The target is an ANTAR domain-containing protein from Streptomyces.

Target sequence: MMTTSRAQRPLPVDGRDDVVARLERENAQLRQAVDSHATVDQAIGVLVAVHRLEPAAGFEVLREVSQHTNTRLHTVAETVLSWAAGKDRLPPPVDQELKAAMKRRLDAGNGMDQPG

Starting binder sequence: SEEDEEAFLELVRRMVPELREAAARLLREGRSPEEVIEELLRLVRERAEEEGIDVEEFFANPGHRAFKAALKELWIIVDEARGIVEEERERRRR

Predicted structure:
Amino acid sequence: MMTTSRAQRPLPVDGRDDVVARLERENAQLRQAVDSHATVDQAIGVLVAVHRLEPAAGFEVLREVSQHTNTRLHTVAETVLSWAAGKDRLPPPVDQELKAAMKRRLDAGNGMDQPG
Amino acid sequence: SEEDEEAFLELVRRMVPELREAAARLLREGRSPEEVIEELLRLVRERAEEEGIDVEEFFANPGHRAFKAALKELWIIVDEARGIVEEERERRRR
């Protein structure tokens, strides 16, 4: 539908534009959901490869970083991907929380080489 | 079974818009992300039951790969809902 298809009569033009705007917003939200899954999965893959984690642990690390830095999970995942691609350094807060989360996972799941 | 696992995860994916809307509503009410996750799990289980998808195996064992995959999806949904609510609040702060 073209944005210039407005009728000249005093129709509820906003009604049709409102429906389109709602559908576009819904479509954007659906696309964002799909993109967020791919982004998070890709970031998990980076953590799995770099740190030899199980995928579930990789997700838990991302979630903990998101919580401790008060940053959207999607944003944390994008930050990890940008770092993995060589585009940016990990911001110090994310880097610090990532290392802390990794250490907590290793201590909790293993406990053999990290006596305290 | 693997067939039940596929059906379960497909159900979660089909429910994403509904779950996101529910998550956003709960977040606006001040519920914690953990409380929101619990409610989304309940909604998925209820819908699975209505559709005849046997998910008891997954919910009985939170370590099951299907449950972990679903939980990951739900946390992503909650994150999206948080973004929606934050955007709405920014639009109102004038």

All structures here, and the effects attributed to each sequence change, are computed predictions rather than measurements.

The first mutant changes binder Asp79 to Ser, and predicted affinity falls sharply relative to the starting design, our initial reference. From the binder's fourth helix, Asp79 forms a salt bridge and a backbone hydrogen bond with target Arg72, rests against Arg72 and Leu73, and hydrogen-bonds to the backbone of Leu73 and His74. The mutant cannot be placed reliably on the target, probably because a short, neutral serine cannot sustain this network.

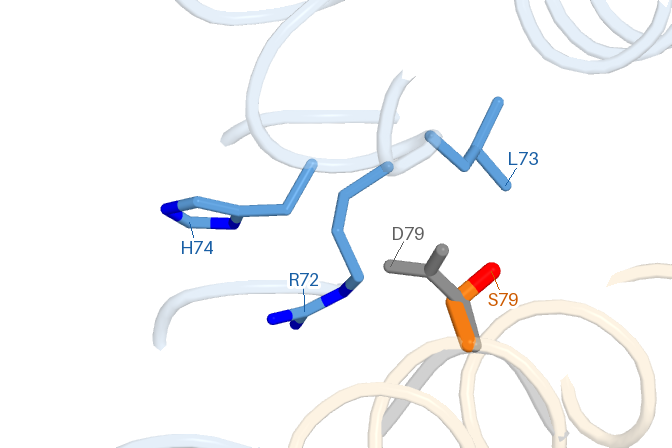
Asp79 to Ser, overlaid on the reference pose, with the old side chain in gray, the new one in orange, and target Arg72, Leu73 and His74 in blue. In every panel, a dashed line is a polar contact in that particular model; the text counts only contacts that most of the models share.

Changing binder Asp79 to Met together with Glu80 to Gln is predicted to impair binding severely. In the reference, Glu80 touches and hydrogen-bonds to target Ser36. The mutant has no dependable pose, and although the substitutions cannot be separated, methionine lacks the carboxylate that suits the target's arginine and backbone amides.

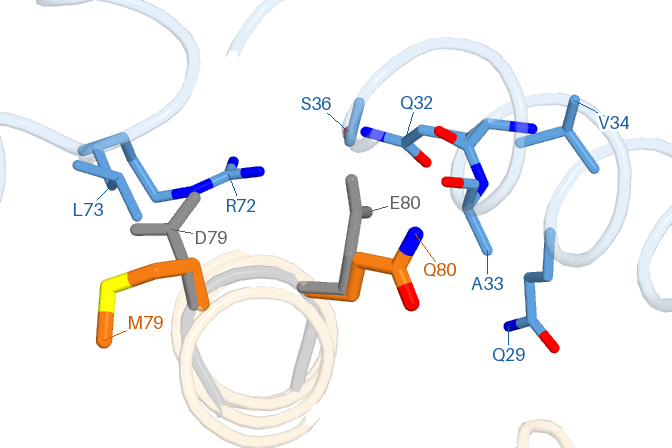
Asp79 to Met and Glu80 to Gln, overlaid on the reference pose, with target residues including Ser36, Arg72 and Leu73.

With binder Asp79 to Ile alone, predicted binding is much weaker. Isoleucine could in principle lie against target Leu73, but no convincing complex emerges, suggesting that hydrophobic contact cannot replace the aspartate's polar bonds.

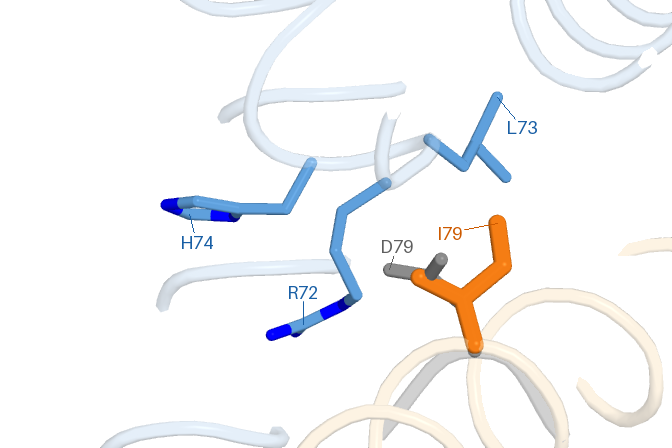
Asp79 to Ile, superimposed on the reference pose beside target Arg72, Leu73 and His74.

Pairing Asp79 to Ile with Glu80 to Leu is expected to give a far weaker binder. The side-chain bonds to target Ser36 and to the Arg72 to His74 segment both become impossible, and the binding mode is uncertain. Since Ile79 is already very costly alone, this says little about the leucine.

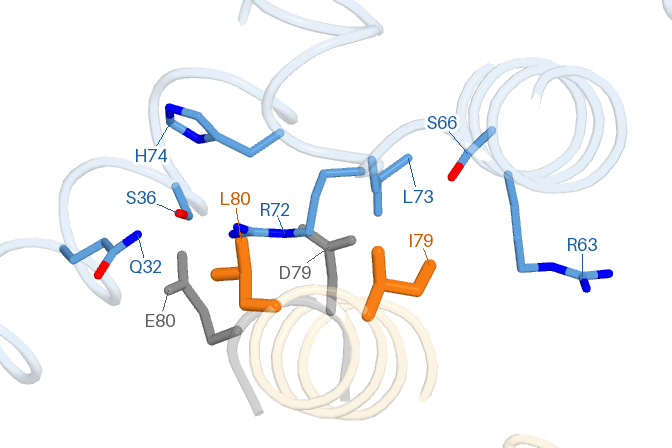
Asp79 to Ile and Glu80 to Leu, overlaid on the reference pose, with target residues including Ser36, Arg72, Leu73 and His74.

Binder Glu80 to Tyr decreases predicted affinity. Asp79 is intact here, yet the binder has no well-defined position. The bulky ring may fit poorly where glutamate hydrogen-bonds to target Ser36.

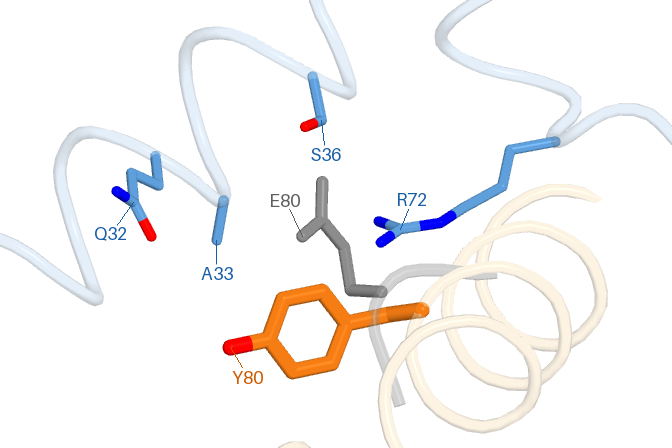
Glu80 to Tyr, with target Gln32, Ala33, Ser36 and Arg72.

Farther along the binder's fourth helix, Glu86 to Tyr is predicted to be deleterious. Glu86 only grazes target Arg72, and the mutant's placement is unreliable, so direct contacts explain little. Losing a negative charge near that arginine may contribute.

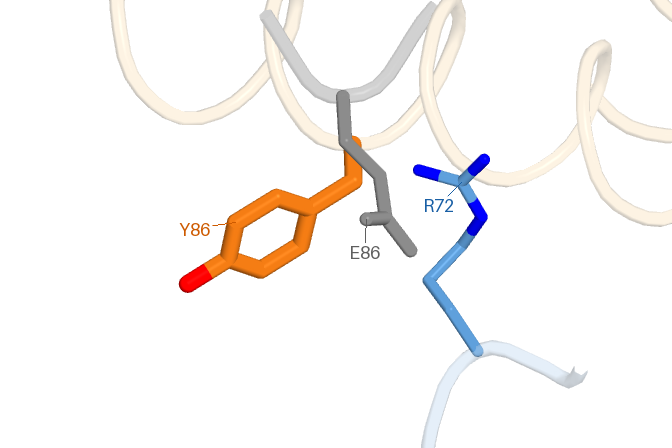
Glu86 to Tyr, with target Arg72.

Changing binder Lys72 to Ile greatly weakens predicted binding. This lysine, also on the fourth helix, makes a salt bridge with target Asp41 and lies against Phe59. Isoleucine is hydrophobic but has neither the reach nor the charge, which may be why no trustworthy pose is found.

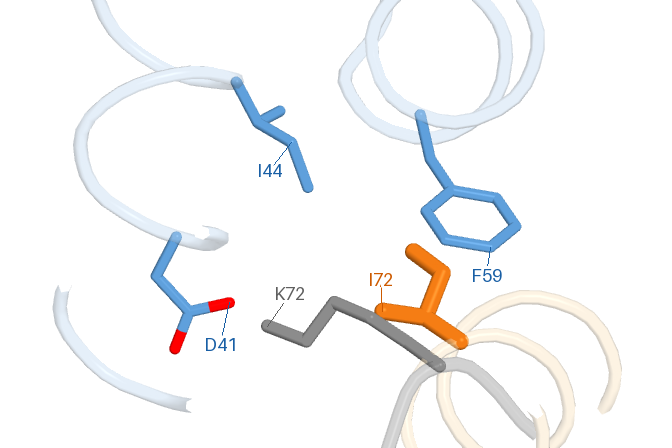
Lys72 to Ile, with target Asp41, Ile44 and Phe59.

The double substitution of binder Trp75 to Gln and Asp79 to Asn is predicted to be strongly deleterious. Trp75 lays its broad ring against target Phe59 and Arg63, a surface glutamine is unlikely to cover, while asparagine keeps the shape of Asp79 without its charge. Either loss, or both, could account for the poorly defined complex.

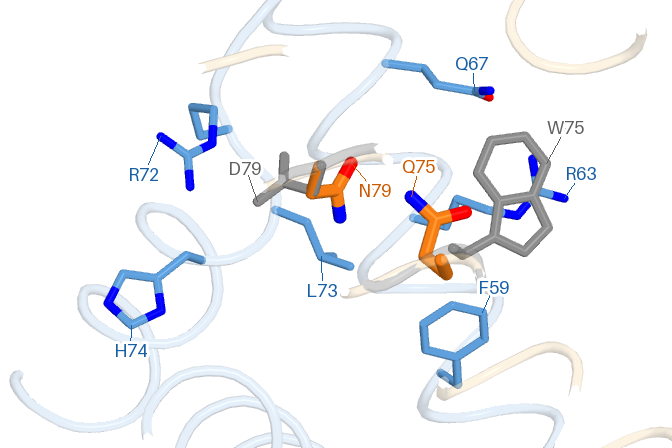
Trp75 to Gln and Asp79 to Asn, overlaid on the reference pose, with target Phe59, Arg63, Gln67, Arg72, Leu73 and His74.

When binder Glu73 to Leu is combined with Ile84 to Leu, predicted affinity drops steeply. Glu73 contacts and hydrogen-bonds to target His37, whereas Ile84 scarcely reaches target Gln29. Losing the histidine bond seems the likelier cause, but neither substitution is tested alone and the mutant's contacts cannot be read with confidence.

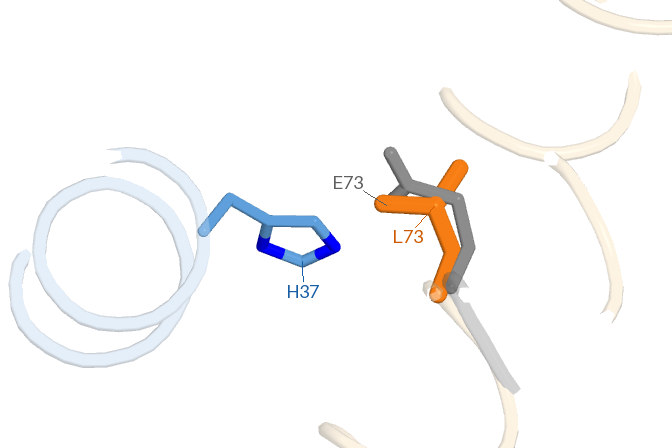
Glu73 to Leu, superimposed on the reference pose beside target His37.

Binder Val78 to Ala with Glu80 to Gln greatly increases predicted affinity, and this mutant becomes the reference. Position 78 makes no persistent target contact with either side chain. Residue 80 trades target Ser36 for Ala33, touching it and hydrogen-bonding to its backbone, where a glutamine amide can donate to a carbonyl as a charged glutamate cannot. New hydrogen bonds also link binder Glu34, on the second helix, to target Gln67, and binder Arg82 to the backbone of target Asn70. The binder may be settling differently, though the gain can only be assigned to the pair.

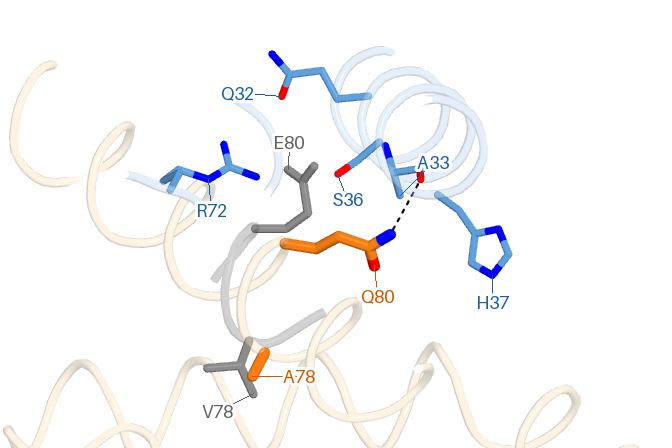
Val78 to Ala and Glu80 to Gln, with target Gln32, Ala33, Ser36, His37 and Arg72.

On this new background, binder Lys72 to Phe plus Glu73 to Asn makes predicted binding far weaker. Phenylalanine cannot keep the salt bridge to target Asp41, and the shorter asparagine may not reach target His37. With no credible pose, there is no sign that an aromatic contact with target Phe59 compensates.

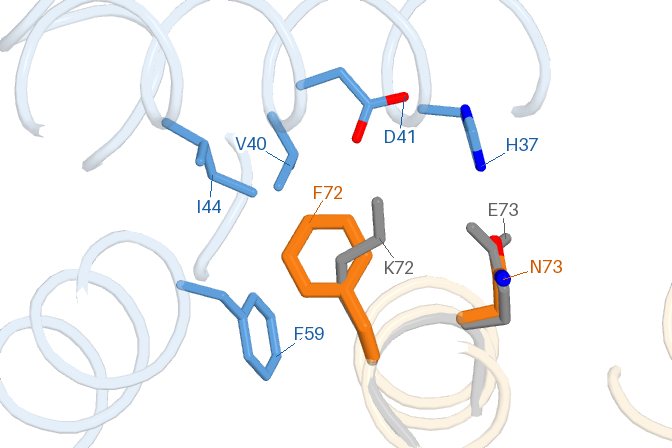
Lys72 to Phe and Glu73 to Asn, overlaid on the reference pose, with target His37, Val40, Asp41, Ile44 and Phe59.

A mutant carrying Arg20 to Trp and Asp79 to Trp is expected to be a much weaker binder. Arg20, on the binder's first helix, only brushes target Leu30 and Ala33, while Asp79 still holds the target's Arg72 to His74 segment. The new arrangement is unresolved, but the earlier single substitutions suggest that losing the aspartate would be enough.

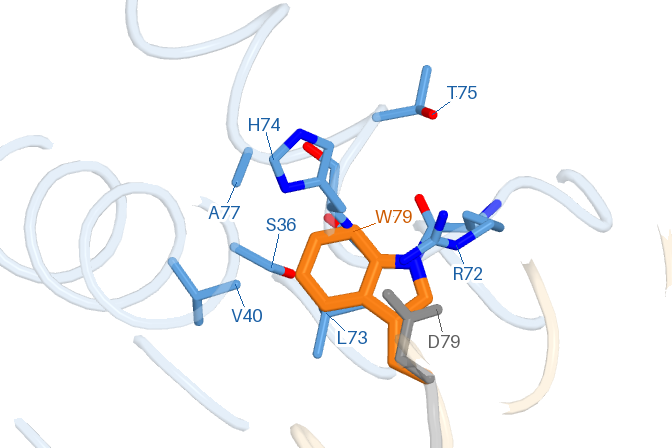
Asp79 to Trp, overlaid on the reference pose, with target residues including Val40, Arg72, Leu73 and His74.

Binder Val12 to Ile with Gln80 to Glu is predicted to be roughly neutral, so the reference stays. Position 12, on the first helix, has no lasting target contact before or after. The restored glutamate still touches target Ala33 but loses the backbone hydrogen bond. This hints that the bond is dispensable and that Ala78 matters to the earlier gain, although Ile12 clouds the comparison.

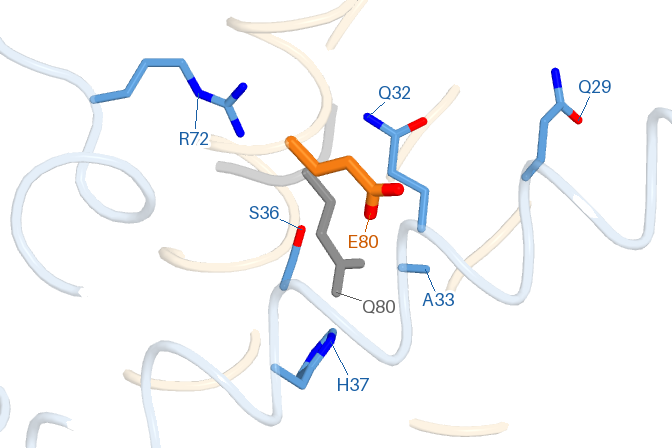
Gln80 to Glu, with target Gln29, Gln32, Ala33, Ser36, His37 and Arg72.

Binder Asp79 to Tyr causes a large decrease in predicted affinity. No reliable complex is modelled. Tyrosine can hydrogen-bond, but its neutral hydroxyl, at the end of a large ring, presumably cannot stand in for a compact carboxylate against target Arg72 and the adjoining backbone.

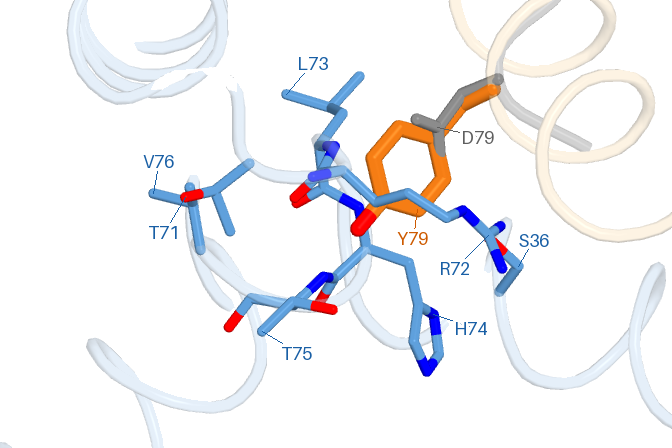
Asp79 to Tyr, overlaid on the reference pose, with target Ser36 and Thr71 through Val76.

Changing binder Ile76 to Leu is predicted to improve binding, and the substitution joins Ala78 and Gln80 in the reference. Both isomers sit against target His37 and Val40. The new hydrogen bonds lie elsewhere, from binder Arg20 to target Gln29 and from binder Gln80 to that same residue's backbone. Moving the side chain's branch point outward may let the fourth helix seat more comfortably.

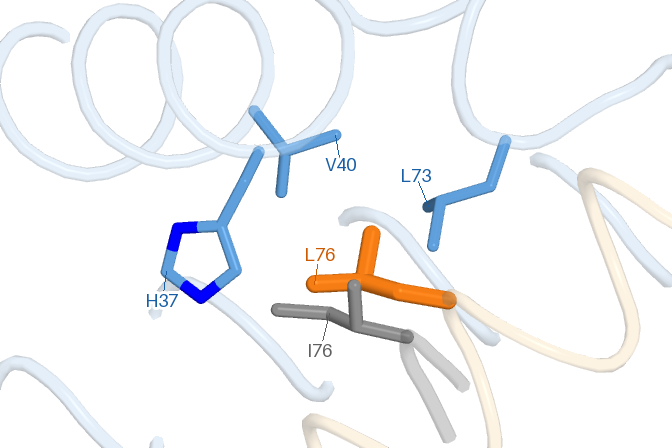
Ile76 to Leu, with target His37, Val40 and Leu73.

With Val16 to Phe in the binder's first helix, predicted binding is weaker. Neither side chain consistently touches the target, yet binder Arg20 loses its packing and hydrogen bond with target Gln29, and binder Gln80 loses its bond to the Gln29 backbone. The larger ring probably acts indirectly, by disturbing the binder's own packing.

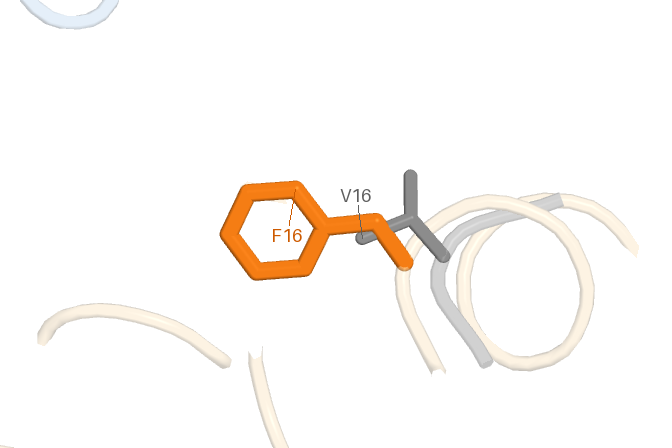
Val16 to Phe, with no target residue near enough to be drawn.

Binder Arg82 to Gly is predicted to impair binding greatly. The arginine lies along a target loop, hydrogen-bonding to Asn70, including its backbone, and leaning on Thr71 and Arg72. Glycine keeps none of this, and the backbone hydrogen bond between binder Asp79 and target Arg72 also disappears. Glycine's flexibility may loosen the helix as well.

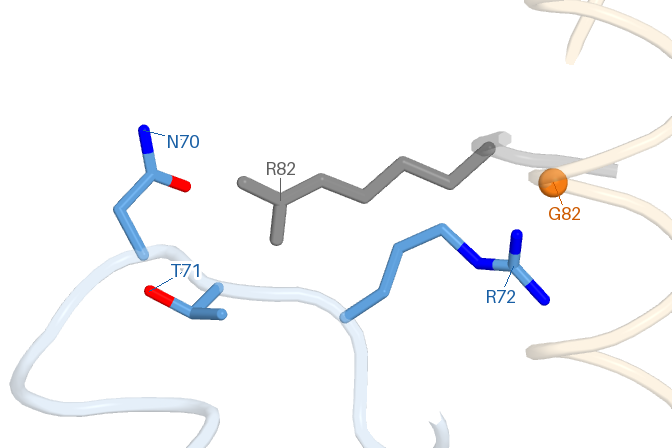
Arg82 to Gly, with target Asn70, Thr71 and Arg72.

Combining binder Glu34 to Asp with Gln80 to Met lowers predicted affinity. Asp34 retains the hydrogen bond to target Gln67. Met80 nestles against target Gln29, Gln32 and Ala33 but gives up the glutamine's hydrogen bonds to Gln32 and the Gln29 backbone, and binder Arg82 loses contact with target Thr71. The glutamine-rich patch may prefer a polar partner, though the shorter side chain at binder position 34 could also contribute.

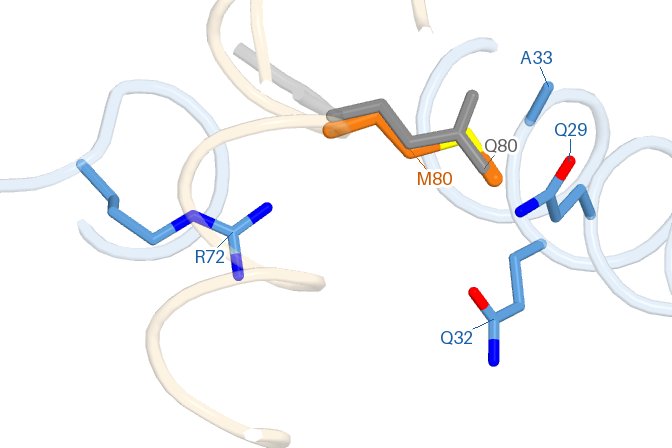
Gln80 to Met, with target Gln29, Gln32, Ala33 and Arg72.

The best design overall carries Ile76 to Leu, Val78 to Ala and Glu80 to Gln. Its interface is confidently modelled, and it is expected to be a far stronger binder than the starting design.

Final binder sequence: SEEDEEAFLELVRRMVPELREAAARLLREGRSPEEVIEELLRLVRERAEEEGIDVEEFFANPGHRAFKAALKELWLIADQARGIVEEERERRRR

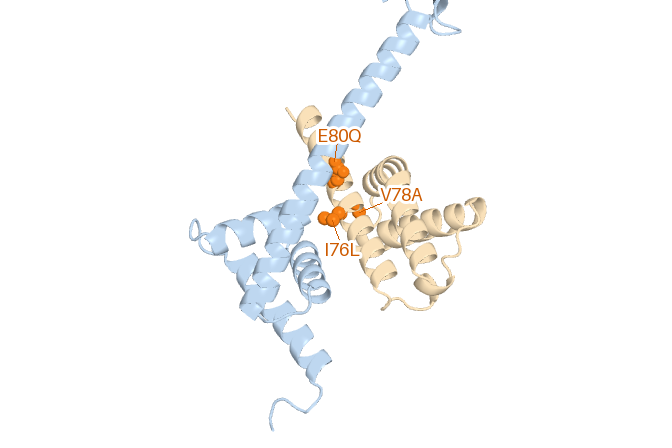
The whole final complex, with the target in pale blue, the binder in pale orange, and the substituted binder side chains Leu76, Ala78 and Gln80 as orange spheres.

For this target, the predictions favor an interface carried mainly by the binder's fourth helix. The clearest preferences are for Asp79 against the target's Arg72 to His74 segment, Arg82 along the target's Asn70 loop, and Lys72 beside target Asp41 and Phe59. Leucine is preferred to isoleucine at binder position 76, over target His37 and Val40. A large aromatic at 75, against target Phe59 and Arg63, and a hydrogen-bonding partner for target His37 at 73 also look worth keeping, though that evidence comes from double mutants.

At binder position 80, glutamine or perhaps glutamate is favored, in company with a small alanine at 78, while binder Arg20 and Glu34 add hydrogen bonds to target Gln29 and Gln67. The predictions argue against replacing the charged anchors with neutral or hydrophobic side chains, and against bulky aromatics at binder positions 16, 80 and 86, even where the original residue hardly meets the target.